Biochemist: The target is an adhesin from Neisseriaceae: MNIKILLISALFLSGTAFSAPIDKDTLFYCQFNNGKQVRIEQHGDKIRYRFGKNLARPELAFEQPANQVFRNYLTPLLDDNQRREIIEIYLRNGSASYVATVTSTIGKPEYTLSAENADTKHIMTCKERGAFVNLRMALDLMPVLLDTY

The starting nanobody, numbered sequentially, is: EVQLVESGGGLVQPGGSLRLSCAASGVTFDNYAMGWFRQAPGKGREFVATHLVVYNVGRTNYADSVKGRFTISRDNAGNSVYLQMNSLRAEDTAVYYCLFVKYGASRDATKYDYWGQGTQVTVSS

The two are predicted to dock like this:
Amino acid sequence: MNIKILLISALFLSGTAFSAPIDKDTLFYCQFNNGKQVRIEQHGDKIRYRFGKNLARPELAFEQPANQVFRNYLTPLLDDNQRREIIEIYLRNGSASYVATVTSTIGKPEYTLSAENADTKHIMTCKERGAFVNLRMALDLMPVLLDTY
Amino acid sequence: EVQLVESGGGLVQPGGSLRLSCAASGVTFDNYAMGWFRQAPGKGREFVATHLVVYNVGRTNYADSVKGRFTISRDNAGNSVYLQMNSLRAEDTAVYYCLFVKYGASRDATKYDYWGQGTQVTVSS
């Protein structure tokens, strides 16, 4: 009995460039310590959110119109007369809100993702390595009306 | 039509406290900001505080001159905001205006569509 292993060449599908996490439409991308990733991107007139270990098969994915993505920009003064810059965008899926935040101080910026509802808040801090954030571009490209500065 | 009614102003000694209230009617929006600006004699309108609600997420923002002394809050049941003003100083003397905006909050007074009549706060010995 001849067992011919069909060479499924694997076809080197691992080289598909369109699965890359960062491109010109990316607003927020990072990896977390638990091995999960988030990508928030412009997709036509919509903003797309994907979260999970494999963004091709995300644990959570949704889109919403870009004109329903709210943004916030804050420059609080710290105790030592240093300013912090905070840029946030707010998305909603059902009863939960998802907030992507960039906080800049002296040194390196911090990137976080939170999921919030009336009762709970869960915050995840991005790993710095491989993170990409262009939320200032979002302030220019999505004329959503909320702007606290 | 949105209407804003302010109250709680008055005369107080330095170091004292006041609580301003603003009741909004005609508001049916899910995403909005309410807040307070003030205007001292001979000066332009100055940002004091905002309470922003976006998708069940509340955020507050304060002018540097009032941070740690003033607290903005909101009534769970209604469309009212409050400004608790503690450790008042002479430079806090102003007319305090309640404001409302759909779709935005800003430190820029020109971004707000609806303003109350104002309530006088005077801090004097």

Structural biologist: Every structure and binding outcome here is predicted, not measured.

Biochemist: The first round makes Y55R and R59N. Binder Y55 lies against target F70, Y90, L91 and R92, while binder R59 pairs with target E88. How does predicted affinity change?

Structural biologist: It falls sharply, and no reliable pose emerges. Losing an aromatic anchor, a salt bridge or both could explain that.

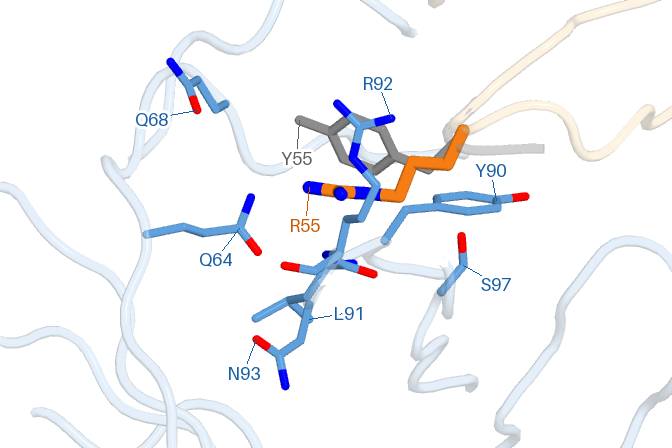
Y55R overlaid on the earlier pose near target Y90 and R92, with the old side chain gray, the new orange and target residues blue. Each close-up shows one of several predicted models, with close polar atoms joined by dashes; the text counts only contacts that most of the models share.

Biochemist: Binder A105 hydrogen-bonds to target D147, backbone to backbone. Is A105F expected to enhance or reduce affinity?

Structural biologist: Neither, so alanine stays. The ring meets target L146 and the loop gains backbone bonds, perhaps offset by binder R59 losing its hydrogen bond to target Y90.

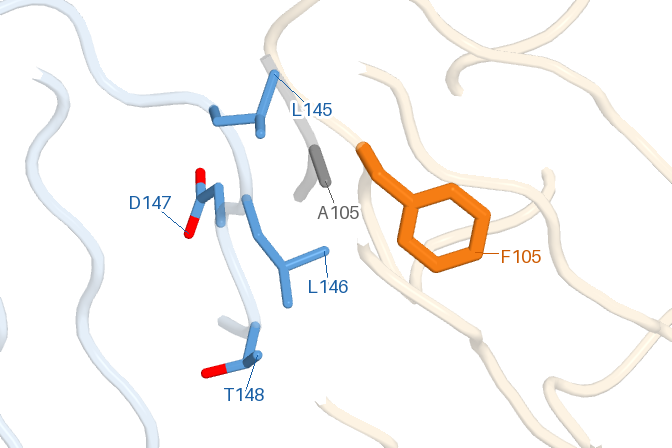
A105F beside target L145, L146 and D147.

Biochemist: Binder Y103 rests on target F70. Does Y103M compromise recognition?

Structural biologist: No, predicted recognition is about the same, and tyrosine stays. In a shifted pose, methionine also reaches target P143, V144 and L145, but contacts lost elsewhere may cancel the benefit.

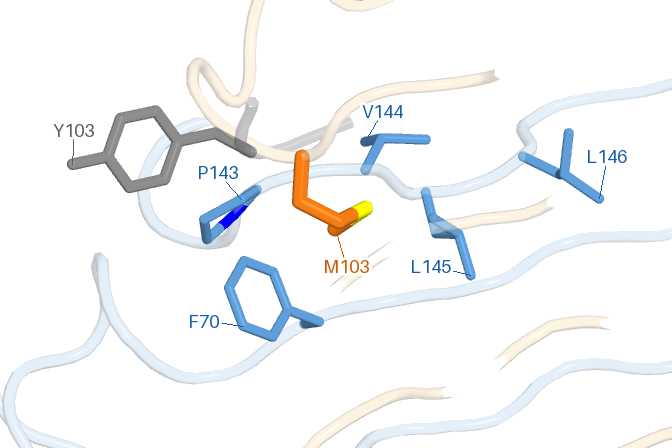
Y103M near target F70 and P143 through L146.

Biochemist: Next come L52M, R59H and A105N, whose original residues contact target L146, E88 and D147, respectively. Describe the change in predicted affinity.

Structural biologist: It falls, and the binder's placement becomes uncertain. Mostly neutral histidine may fail to replace arginine's salt bridge, though the mutations cannot be separated.

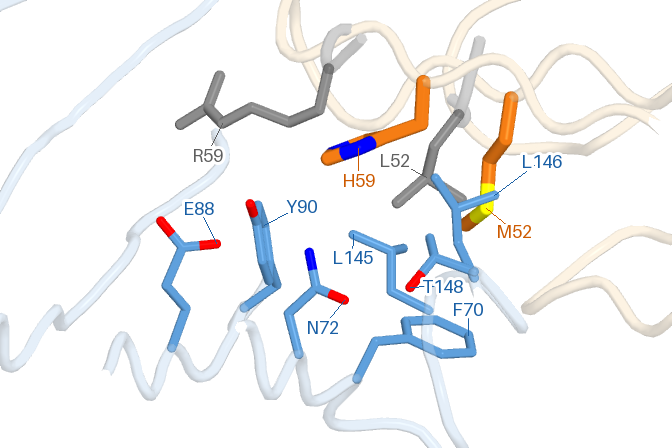
R59H and L52M near target E88, Y90 and L146.

Biochemist: Binder V53 has no consistent partner, while A105 and R107 touch target D147 and Y149. Should V53R, A105V and R107K enhance or reduce affinity?

Structural biologist: They are expected to reduce it. No dependable pose emerges to explain why.

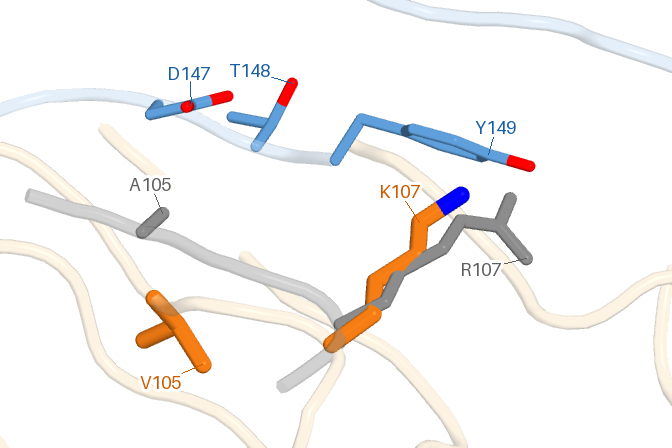
A105V and R107K overlaid on the earlier pose beside target D147 through Y149.

Biochemist: Binder G104 grazes target L145 and L146, next to A105 and its backbone bond. Do G104P and A105K compromise recognition?

Structural biologist: No, predicted recognition improves, making this the best design so far. The pose shifts: proline meets target F70, and binder K67 reaches target L77. The new lysine finds no steady partner. Proline may help by stiffening CDR3, but it is not tested alone.

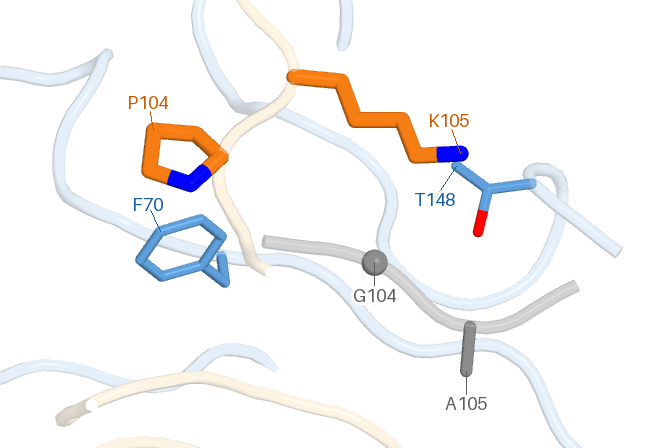
A105K and G104P near target F70 and T148, with the old binder overlaid on the new pose.

Biochemist: That design receives V54I, Y55W and K105V. Binder V54 and Y55 both touch target F70 and Y90, and K105 is unengaged. What happens to predicted affinity?

Structural biologist: It rises, and all three carry forward. The pose shifts again, with isoleucine against target F70, Y90 and L145, and tryptophan covering tyrosine's old patch. Valine touches target L146 and forms a backbone bond with L145. Fuller coverage of these nonpolar surfaces probably helps.

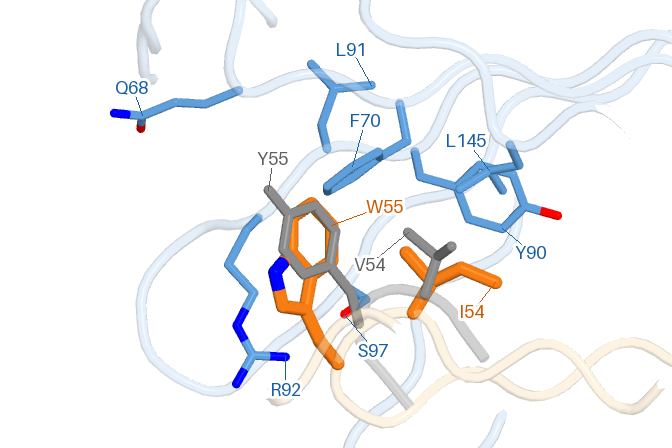
Y55W and V54I against target F70, Y90 and R92.

Biochemist: Now T50I, L52M and N56I. Binder T50 has no stable contact, L52 skims target N72, and binder N56 hydrogen-bonds to target S97, E116 and N117. Enhancing or reducing?

Structural biologist: Expected to be enhancing, so all three are kept. Binder I56 nestles against target E116 and N117, M52 makes only glancing contacts, and I50 remains unengaged. The framework gains packing with target L77, L78 and L146. Asparagine's hydrogen bonds seem dispensable, perhaps because water can replace them.

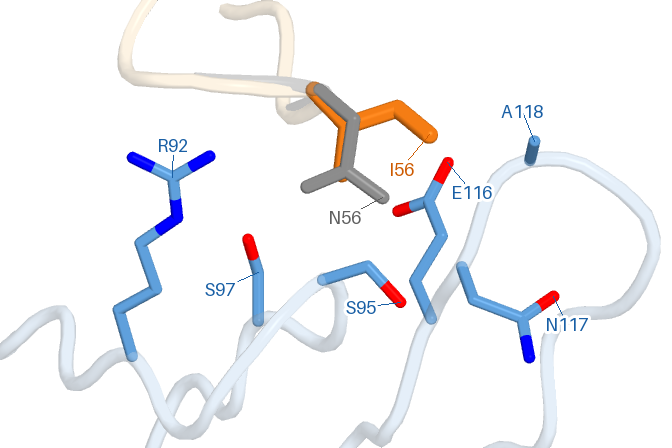
N56I beside target S97, E116 and N117.

Biochemist: Binder D30 and R59 form salt bridges with target R92 and E88, and binder D108 brushes target Y149. Do D30G, R59K and D108P compromise recognition?

Structural biologist: Yes, predicted recognition is severely compromised, with no convincing pose. Removing one charge pair and shortening the other's reach may be responsible, as may proline's backbone constraint.

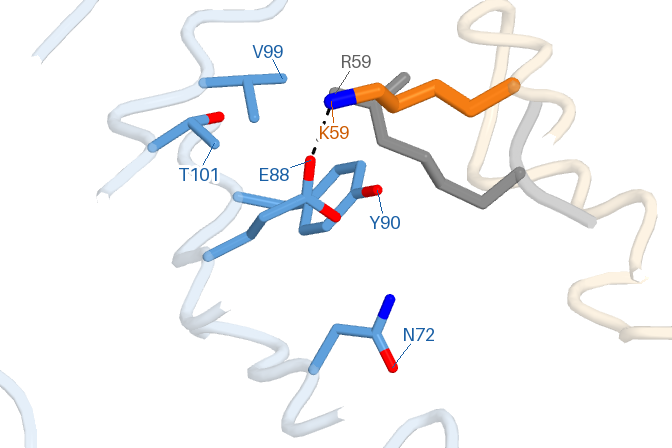
R59K near target E88 and Y90.

Biochemist: Binder W55 spans target F70, Y90, L91 and R92. Describe predicted affinity after W55T.

Structural biologist: It falls steeply, and the binder cannot be placed reliably. Threonine is probably too small to cover this broad patch.

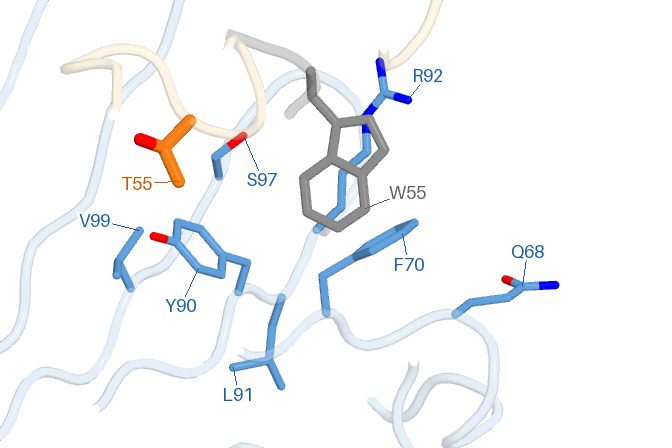
W55T overlaid on the earlier pose near target F70, Y90 and R92.

Biochemist: Binder Y103 now touches target L145, and binder R107 lies along target L146 and Y149. Are Y103M and R107S expected to enhance or reduce affinity?

Structural biologist: To reduce it greatly. Methionine contacts target L145 and L146, but serine holds nothing steadily. Since Y103M alone is neutral in the starting design, losing arginine's long side chain is the likelier cause, although the background differs.

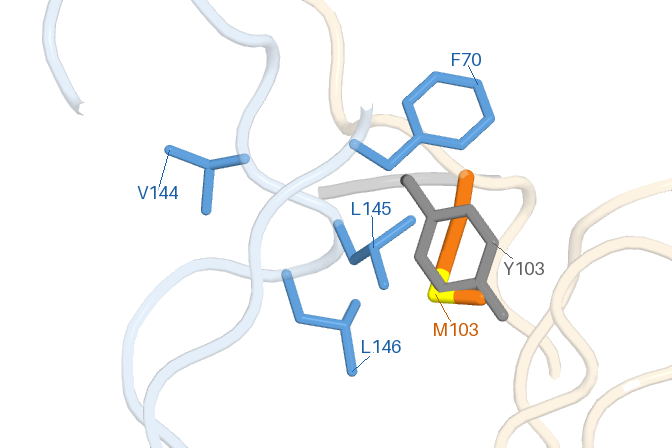
Y103M beside target L145 and L146.

Biochemist: Binder R59 pairs with target E88, and binder P104 sits on target V144. Do R59Y and P104T compromise recognition?

Structural biologist: Yes, badly, in the prediction, and no trustworthy pose remains. Tyrosine lacks the positive charge and threonine may loosen the loop; either could matter.

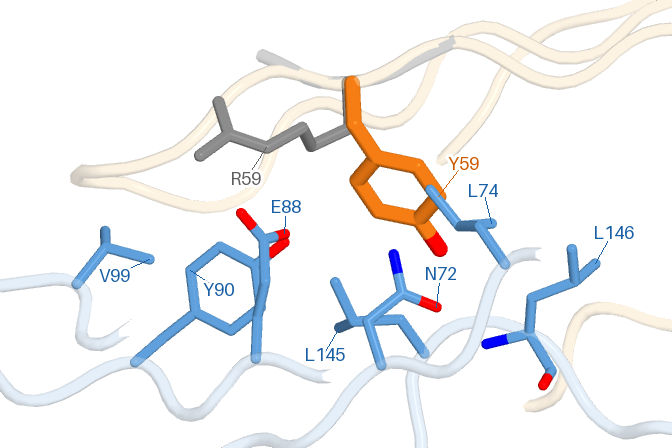
R59Y overlaid on the earlier pose near target E88 and Y90.

Biochemist: Binder I54 touches target F70, Y90 and L145. What does I54Q do to predicted affinity?

Structural biologist: It drops sharply, leaving the pose unresolved. A polar amide probably suits this hydrophobic cluster poorly, since burying it sacrifices hydrogen bonds to water.

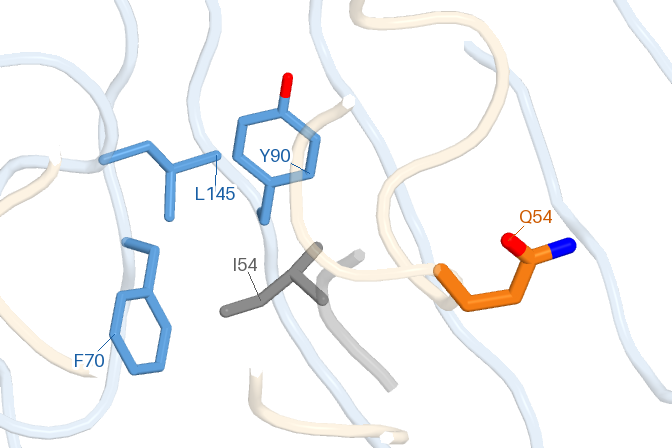
I54Q overlaid on the earlier pose among target F70, Y90 and L145.

Biochemist: Consider Y103F, S106P and R107F. The tyrosine contacts target L145, the serine grazes D147, and the arginine meets L146 and Y149. Enhancing or reducing?

Structural biologist: Expected to be strongly reducing, with no credible pose. Proline might distort CDR3, or the arginine may be hard to replace.

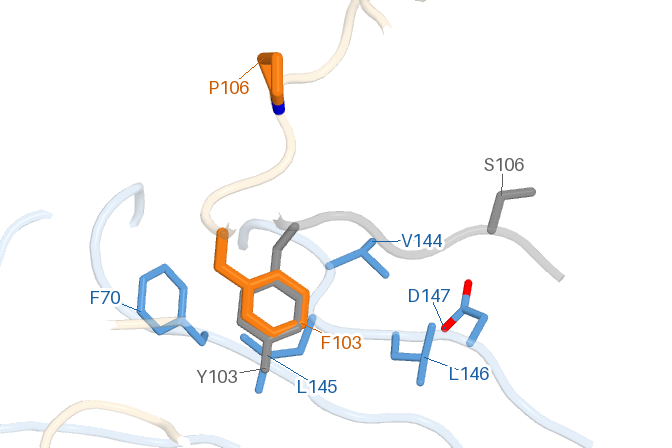
Y103F and S106P near target L145 and D147.

Biochemist: Do R59K, Y103V and P104L compromise recognition? The existing residues contact target E88, L145 and V144, respectively.

Structural biologist: Yes, modelled recognition suffers greatly. Lysine keeps the salt bridge and valine touches target F70, P143 and L145, but leucine has no lasting contact. The pose shifts and some framework contacts disappear, so preserving the charge pair appears insufficient.

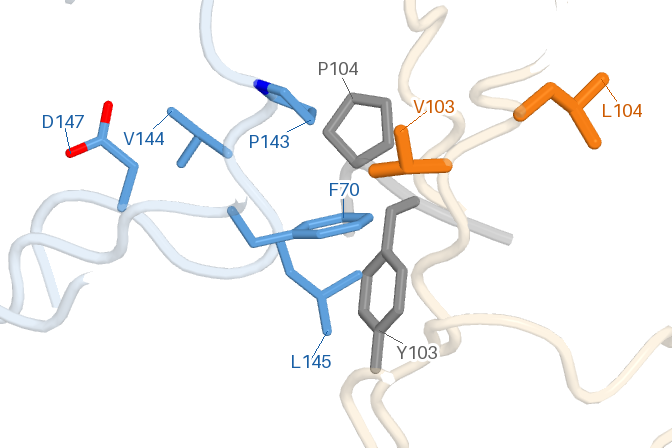
Y103V and P104L near target F70 and P143 through L145.

Biochemist: W55Y restores tyrosine where tryptophan covers target F70, Y90, L91 and R92. How does predicted affinity respond?

Structural biologist: It falls a long way. Tyrosine hydrogen-bonds to the backbone of target Q68 but loses Y90, and binder K67 leaves target L77 and L78. This single reversal suggests tryptophan's broader ring is worth more here than the hydrogen bond.

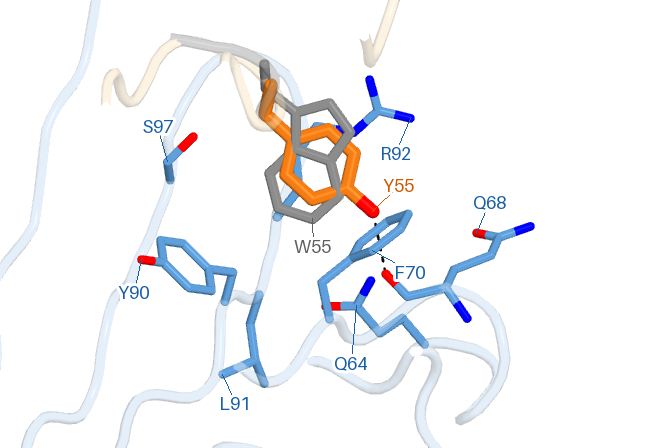
W55Y among target Q68, F70, Y90 and R92.

Biochemist: Binder N31 only brushes target F70. Is N31V expected to enhance or reduce affinity?

Structural biologist: To enhance it, and it is kept. Valine settles against target F70, probably offering the ring a better nonpolar partner. Binder M52 and I56 also gain packing, though some other contacts lapse.

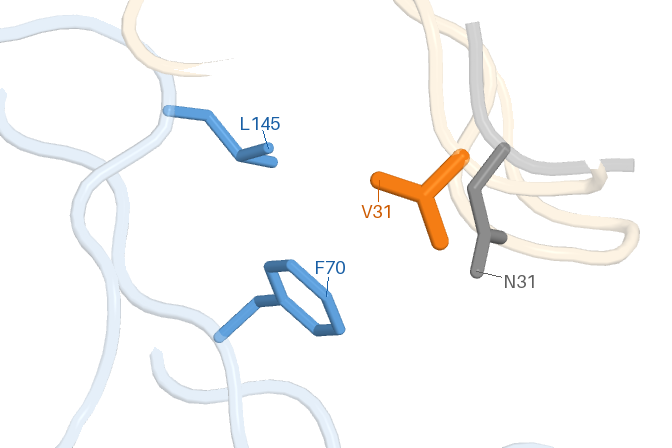
N31V near target F70 and L145.

Biochemist: Which design is best overall?

Structural biologist: The one carrying N31V, T50I, L52M, V54I, Y55W, N56I, G104P and A105V. It has a confidently modelled interface and is predicted to bind far better than the start: EVQLVESGGGLVQPGGSLRLSCAASGVTFDVYAMGWFRQAPGKGREFVAIHMVIWIVGRTNYADSVKGRFTISRDNAGNSVYLQMNSLRAEDTAVYYCLFVKYPVSRDATKYDYWGQGTQVTVSS

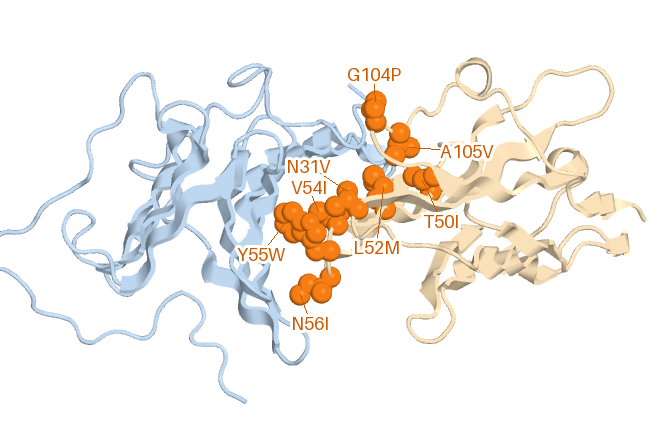
The final complex, with the target pale blue, the binder pale orange and side chains differing from the start as orange spheres.

Biochemist: What does this target want from a binder?

Structural biologist: The predictions favor nonpolar coverage around target F70 and Y90. Single mutations give the clearest evidence: broad tryptophan at binder position 55, hydrophobic isoleucine at 54 and valine at 31. Binder I56, P104 and V105 arrive in favorable combinations, so their individual worth is less certain. CDR3 follows target L145 and L146, using both packing and backbone hydrogen bonding.

Around that core, the model pairs binder D30, R59, D64 and K67 with target R92, E88, R83 and D79, respectively. Every variant replacing binder R59 or R107 fares worse, though always alongside other mutations. The predictions favor keeping both arginines, avoiding a smaller residue at 55 or a polar one at 54, and judging each new contact against what is lost elsewhere.